Client: The target is NADH dehydrogenase from Pseudomonadota: MPSGSPRASRAPSDQRMKMSRERDAGGPIVRGLSAAGFRLDETTVLSAALLTVSDAEAWTPPPLAELTEEALAPILEPAPEFILIGTGDTLARPPRALVDALDARGIGVEAMDSRAAAKAWGVLRSEGRQIGAALYPLGGDPQR
The starting binder is a nanobody: EVQLVESGGGLVQAGGSLRLSCVASGITDGMILLAWYRQPPGNERDWVATILLSRSSYADSVKGRFTVSRDNAKNTLYLQMNSLEPEDTATYYCWDFMTEIWGQGTLVTVSS

Modelled complex:
Amino acid sequence: MPSGSPRASRAPSDQRMKMSRERDAGGPIVRGLSAAGFRLDETTVLSAALLTVSDAEAWTPPPLAELTEEALAPILEPAPEFILIGTGDTLARPPRALVDALDARGIGVEAMDSRAAAKAWGVLRSEGRQIGAALYPLGGDPQR
Amino acid sequence: EVQLVESGGGLVQAGGSLRLSCVASGITDGMILLAWYRQPPGNERDWVATILLSRSSYADSVKGRFTVSRDNAKNTLYLQMNSLEPEDTATYYCWDFMTEIWGQGTLVTVSS
Repeated sequence: MPSGSPRASRAPSDQRMKMSRERDAGGPIVRGLSAAGFRLDETTVLSAALLTVSDAEAWTPPPLAELTEEALAPILEPAPEFILIGTGDTLARPPRALVDALDARGIGVEAMDSRAAAKAWGVLRSEGRQIGAALYPLGGDPQR
Repeated sequence: EVQLVESGGGLVQAGGSLRLSCVASGITDGMILLAWYRQPPGNERDWVATILLSRSSYADSVKGRFTVSRDNAKNTLYLQMNSLEPEDTATYYCWDFMTEIWGQGTLVTVSS
């Protein structure tokens, strides 16, 4: 017996595959999510990550309230249209000073929980968008 | 439970306009990343537009004619379709990427 409520509806498998954009931009894509982190391929899992259109790198993030442009430097050059900030297991607000500083450079900021950010990254990259992402860790200690 | 309900479809002459609505219920994280797709009669479902919060993107075939938007207070995603062409005839579906739920669709028929 199913242990929980069924989902409101099921996507047909063929139609869901068809709705995915089949264009791969050639850079990093988050292929799986777990408490251990963001899986990029069969052997690479990052607990926190900085993503550009061409590269992914492990990241030791500061507490979100202390996030500055310097900590984001790898994803800000060349300047993206906007960046995704995945704020961990739940949505949290990045510092206003950071958002204002990036806006002054013409760089937008979209904050969301890190699971949403990883999925949005894949969708936006399949659309060819020039973006960056900074992903805070999932699971475990929510204040890291 | 998550549910998406499209409405606003109908019969319209070429050059006309329609606005489609997709009312979302049961979405706990808000409307973060959603899309409109369409399925022409006898064909496969094609991507139309994506909205991430307030940022949007469009398939080349609809750029400049269609606008996606949302109203968070009403949990509603909109598709404004202008300068409609017979090739826009399709059943239009909304899709929530976070929950992977489709709506049931609303039919748009554009007559020449």
Where does it sit?

Consultant: Against the target's helical residues Ala116, Lys119, Ala120, Val123, Leu124 and Glu127, and its strand residues Phe82 and Glu110. All structures and binding effects here are computed, not measured in a laboratory. Numbering runs sequentially along each chain, without an antibody scheme. Each step alters the template, meaning the best binder so far.

Client: Binder Arg55, in CDR2, lies against target Phe82 and forms a salt bridge with Glu110. I'm worried R55I might wreck binding. Should I be?

Consultant: Yes, binding is predicted to worsen. Isoleucine still touches both residues but cannot pair with the acid. The binder shifts, and its Ser54 and Ser57 gain hydrogen bonds to target Glu110 and Arg129, apparently too little to replace the bridge.

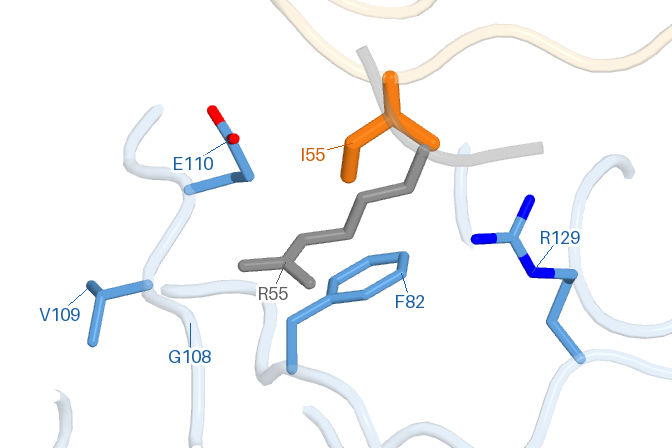
R55I beside target Phe82 and Glu110, with the old side chain gray, the new one orange and target residues blue. Here and below, any dashes link polar atoms that lie close in one sampled model; the text counts only contacts that most of the models share.

Client: Binder Ser54 only grazes target Glu110. After S54Y, how well does it bind?

Consultant: Probably far less well. The model finds no reliable placement for the binder, so there are no new contacts to interpret. Perhaps a bulky ring cannot fit where the small serine does.

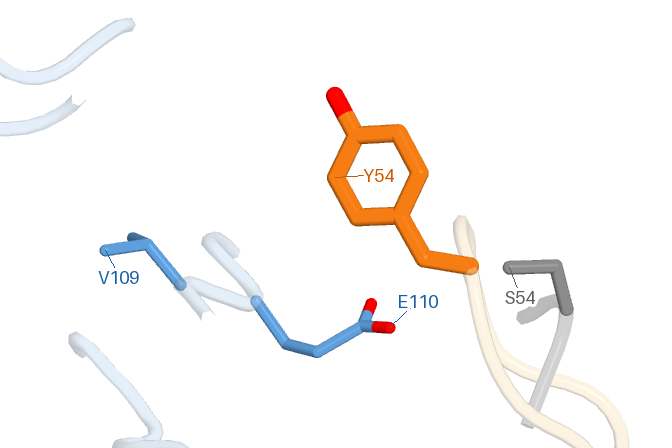
S54Y near target Val109 and Glu110.

Client: Binder Glu100, in CDR3, forms a salt bridge with target Lys119. Is E100Q something I'd regret ordering?

Consultant: Probably; predicted binding gets worse. Glutamine has similar length but no charge, and it holds no lasting contact. Binder Tyr37 now reaches target Met17, and binder Met98 gains a backbone hydrogen bond to Lys119, yet the lost charge pair seems to matter more.

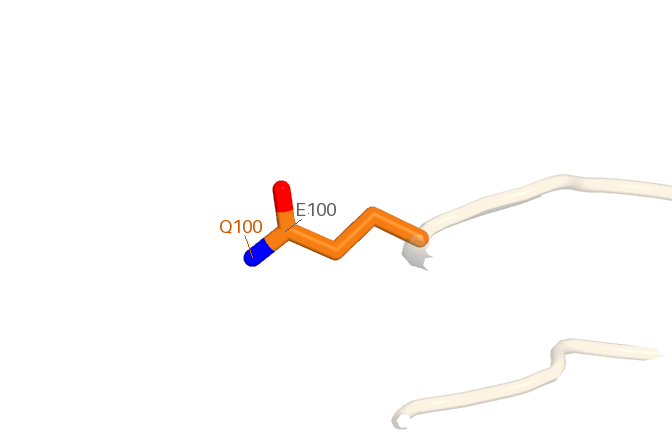
E100Q, with the old binder laid onto the new pose.

Client: Back to binder Arg55, with its contacts to target Phe82 and Glu110. Does R55W raise, lower or preserve binding?

Consultant: It lowers predicted binding sharply. Tryptophan rests against target Phe82, Leu124, Glu127 and Arg129, and binder Ser54 gains a hydrogen bond to Glu110. But the salt bridge goes, as does binder Thr50's hydrogen bond to Glu127. Both swaps at 55 suggest that packing cannot substitute for the positive charge.

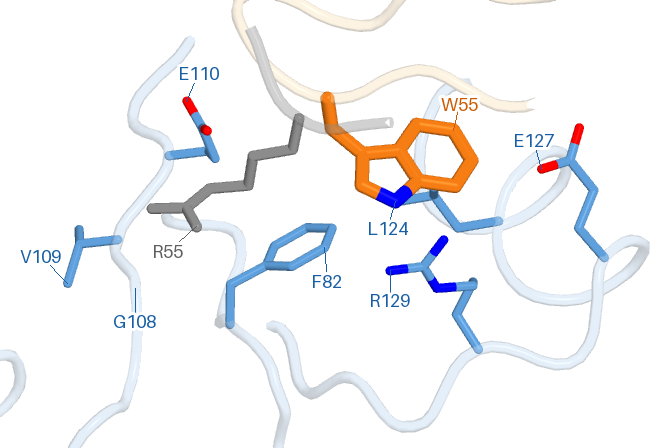
R55W among target Phe82, Glu110, Leu124, Glu127 and Arg129.

Client: Binder Ile101, in CDR3, has no consistent contact with the target. How does I101H look?

Consultant: Promising: predicted binding improves, and this becomes the template. Histidine makes no consistent contact either, so its own contacts don't explain the gain. The binder resettles with its Trp95 against target Arg10, which may point to an indirect effect through the loop.

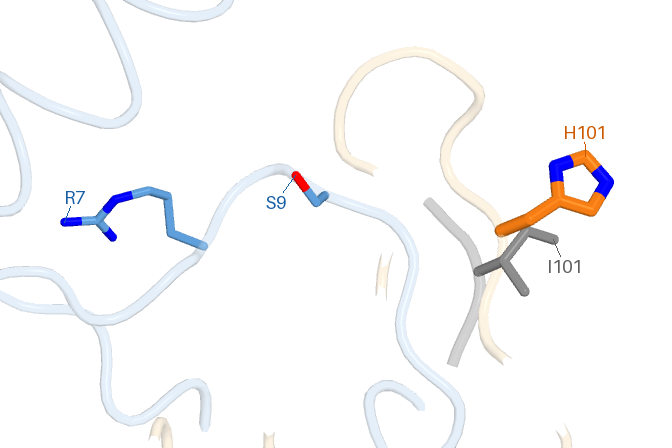
I101H near target Arg7 and Ser9.

Client: Binder Leu33, in CDR1, touches target Lys119, Ala120 and Val123, and binder Phe97 also touches Val123. Does L33F/F97V do anything to binding?

Consultant: Yes, it is predicted to weaken it greatly. Phe33 trades Lys119 for target Leu124, Val97 keeps Val123, and binder Ser57 loses its hydrogen bond to target Glu127. Enlarging one side chain while shrinking another may seat the binder poorly on the helix, though neither swap can be blamed alone.

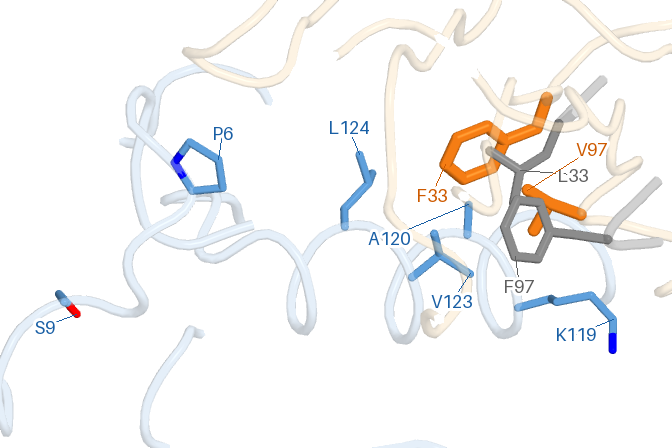
L33F/F97V around target Lys119, Ala120, Val123 and Leu124.

Client: Binder Thr50 hydrogen-bonds to target Glu127, and binder Phe97 covers target Val123. Should I worry about T50N/F97D?

Consultant: Yes, binding is predicted to be much worse. Asn50 keeps the hydrogen bond, but Asp97 only brushes target Arg16, Lys119 and Val123. Binder Leu52 leaves target Met112, while binder Ser57 gains a bond to target Arg129. A carboxylate is plausibly a poor cover for nonpolar valine, but Asn50 could contribute too.

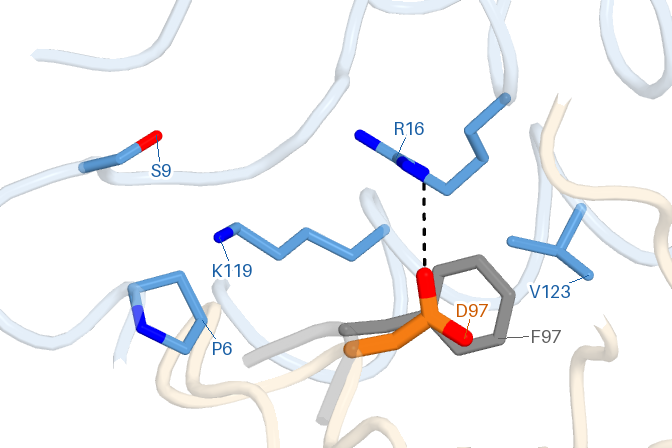
F97D near target Arg16, Lys119 and Val123.

Client: Take binder Glu100 again, paired with target Lys119. How well does the design bind after E100D?

Consultant: Probably less well than the template. Aspartate keeps the salt bridge, but the binder moves and its Trp95 leaves target Arg10. Charge alone seems insufficient; glutamate's extra methylene may let it reach the lysine from a better position.

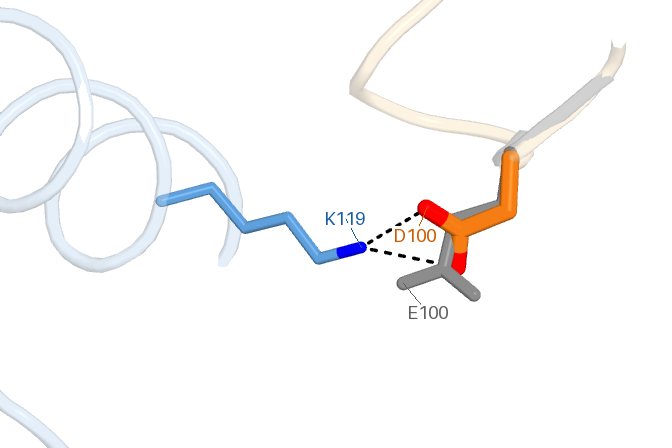
E100D beside target Lys119, with the old binder laid onto the new pose.

Client: Binder Ser56 skims target Arg129, and binder Phe97 sits on target Val123. Would I regret ordering S56P/F97H?

Consultant: No, it improves predicted binding, and both swaps join I101H in the template. His97 stays on Val123 and makes a backbone hydrogen bond to target Lys119, as Phe97 does in the starting design. Pro56 still only skims Arg129, and binder Trp95 comes off target Arg10. Proline may stiffen CDR2 while histidine preserves a ring against the helix, but their contributions can't be separated.

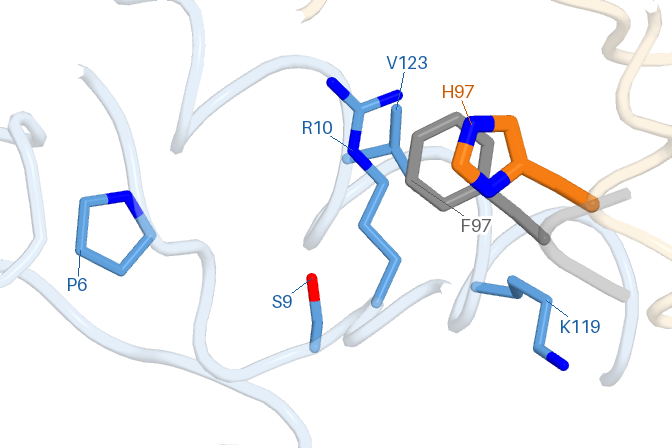
F97H near target Arg10, Lys119 and Val123.

Client: Binder Trp95 now has just a glancing contact with target Pro12. Tell me whether W95I raises, lowers or preserves binding.

Consultant: It roughly preserves predicted binding, so the template keeps tryptophan. Isoleucine has no stable contact, and binder Asp29 moves away from the similarly charged target Asp113. The large ring probably contributes little in this pose.

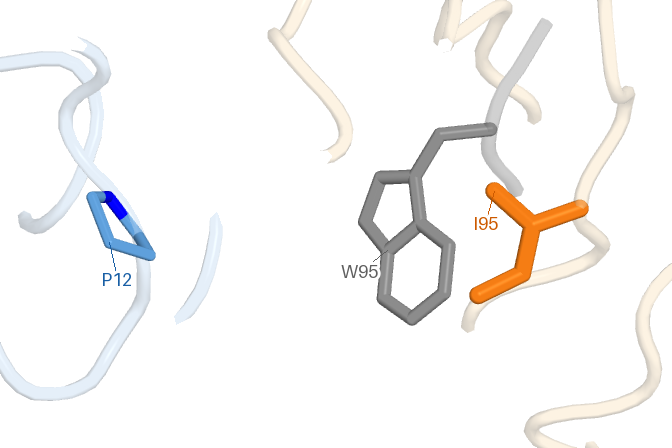
W95I near target Pro12.

Client: Binder Ala35, in CDR1, makes no lasting target contact. How does A35Y look for binding?

Consultant: Poor; predicted binding deteriorates badly. Tyrosine hydrogen-bonds to target Glu127, but the binder adopts a different pose. The likely cause is that the original arrangement has no room for the ring, so the new bond comes at the expense of overall fit.

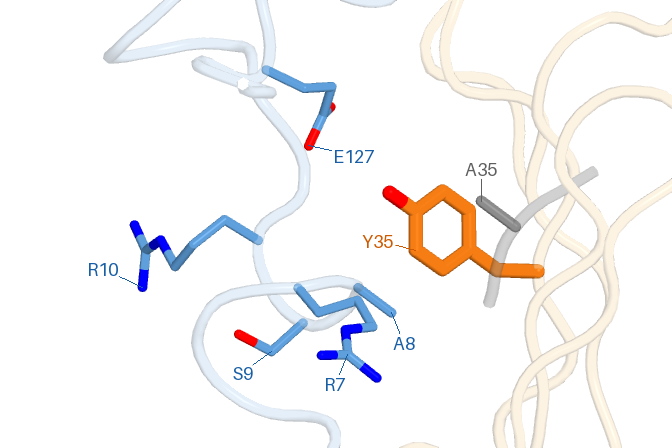
A35Y near target Arg10 and Glu127.

Client: Binder Met98, in CDR3, lies along target Ala116 and Lys119. Does M98E change binding at all?

Consultant: Yes, it weakens it greatly in the model. Glu98 makes a backbone hydrogen bond to Lys119 but no salt bridge, and methionine's packing is gone. Binder His97 also leaves target Val123, although binder Ile32, Leu33 and Trp95 find new contacts. This spot appears to want a nonpolar chain against the alanine and the lysine's hydrocarbon stem.

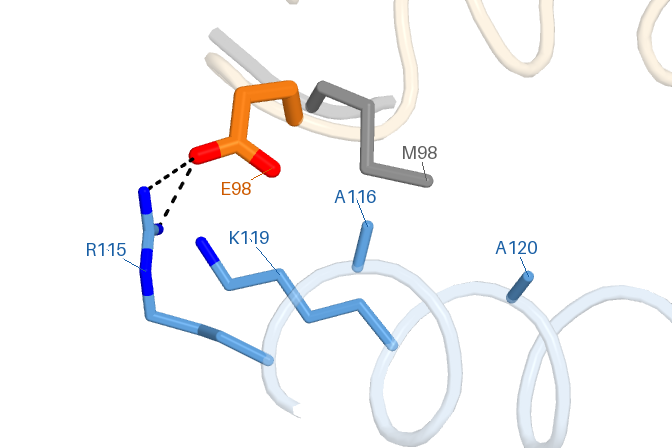
M98E beside target Ala116 and Lys119.

Client: Binder Leu33 rests on target Ala120 and Val123, and binder Leu52 on target Phe82. Should I fear that L33F/L52K wrecks binding?

Consultant: Yes, it is predicted to be far worse, with no dependable pose from which to read contacts. Lysine may put a charge against a nonpolar patch, and phenylalanine may crowd the helix. Both steps containing L33F fare badly, but neither isolates it.

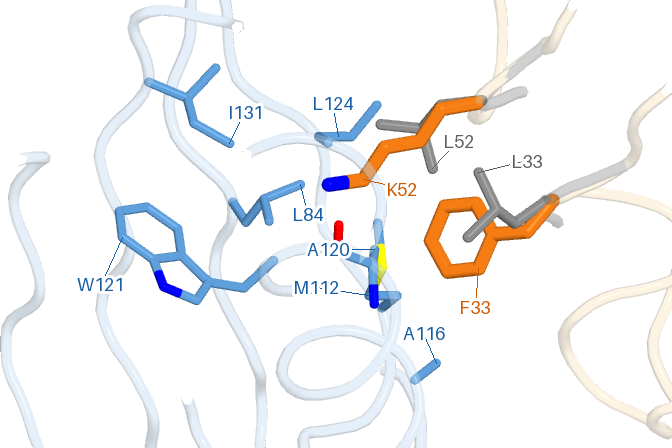
L33F/L52K laid onto the earlier design's pose, near target Leu84, Met112, Ala120 and Leu124.

Client: Binder Pro56 lightly touches target Arg129, while binder Glu100 pairs with target Lys119. After P56I/E100M, how well does it bind?

Consultant: Probably less well. Neither new side chain holds a contact. Losing the salt bridge is a likely cause, in line with E100Q, though removing proline may also cost something.

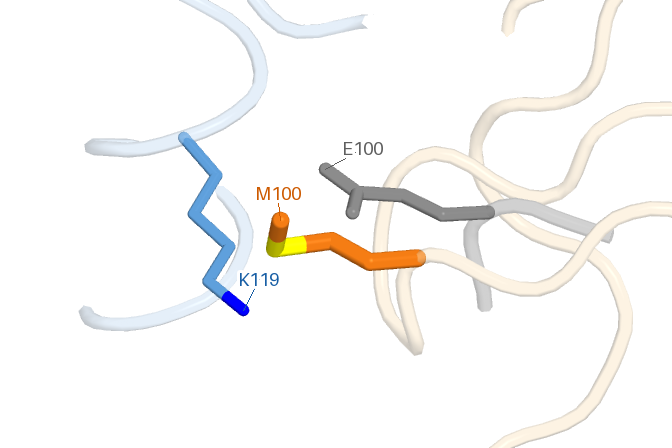
E100M near target Lys119.

Client: Binder Leu53 leans on target Glu110, and binder Glu100 has its bridge to target Lys119. Is L53E/E100Y an order I'd regret?

Consultant: Probably; binding is expected to decline. Glu53 still touches Glu110, putting two negative charges together, and Tyr100 hardly reaches Lys119. Binder Met98 gains a backbone hydrogen bond to Lys119 and contact with target Ala120. Repulsion, the missing bridge or both could outweigh those gains.

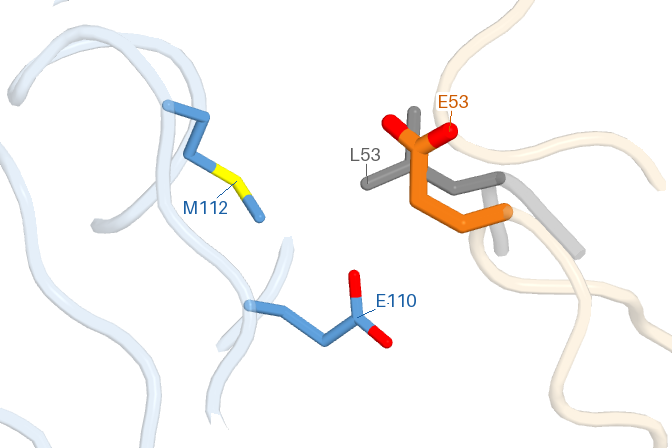
L53E beside target Glu110 and Met112.

Client: Binder Ser57 hydrogen-bonds to target Glu127, and binder Met98 covers target Ala116 and Lys119. Does S57K/M98R raise, lower or preserve binding?

Consultant: It lowers predicted binding substantially, and the binder sits differently. Lys57 loses the hydrogen bond and ends up near positive target Arg129, while Arg98 finds no steady partner. Each swap plausibly hurts by trading a useful contact for a positive charge near another.

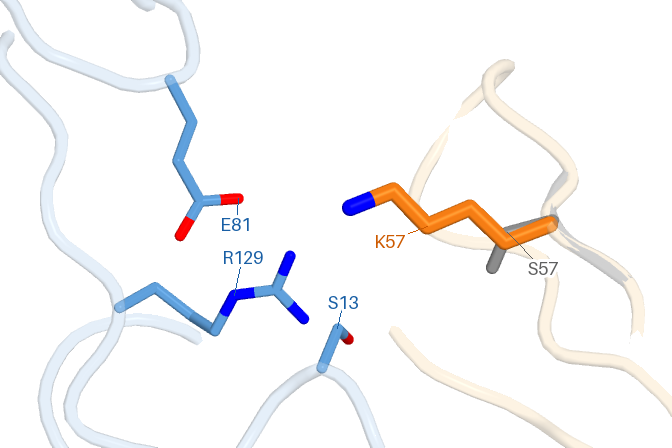
S57K near target Glu81 and Arg129, with the old binder laid onto the new pose.

Client: Which design comes out best?

Consultant: The one carrying S56P/F97H/I101H, predicted to bind far better than the start, with a confidently modelled interface: EVQLVESGGGLVQAGGSLRLSCVASGITDGMILLAWYRQPPGNERDWVATILLSRPSYADSVKGRFTVSRDNAKNTLYLQMNSLEPEDTATYYCWDHMTEHWGQGTLVTVSS

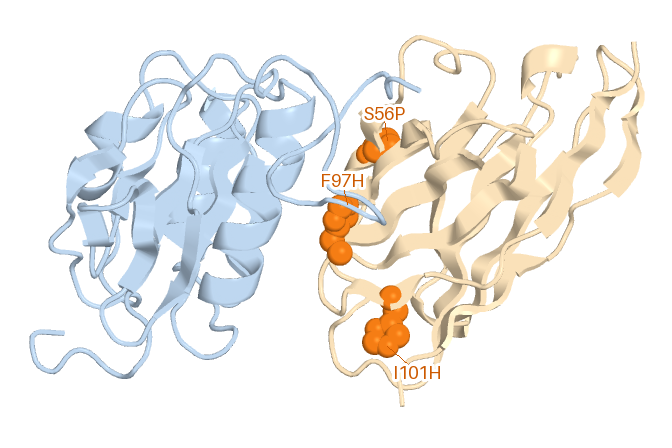
The final complex, with the target pale blue, the binder pale orange and the S56P/F97H/I101H side chains as orange spheres.

Client: So what does this target want from a binder?

Consultant: The predictions favor two salt bridges, binder Arg55 to target Glu110 and binder Glu100 to target Lys119, with glutamate preferred over aspartate. Small hydroxyl side chains at binder 50 and 57 suit target Glu127. Nonpolar packing comes from binder Leu33 and Met98 on the helix and Leu52 on target Phe82, with a ring at binder 97 over target Val123. They also favor binder His101, and Pro56 together with His97, while position 95 tolerates isoleucine.

They disfavor removing either bridge, bulky rings at binder 35 or 54, and charge at 98. On the weaker evidence of paired swaps, they also disfavor phenylalanine at 33, acids at 53 or 97, and lysine at 52 or 57.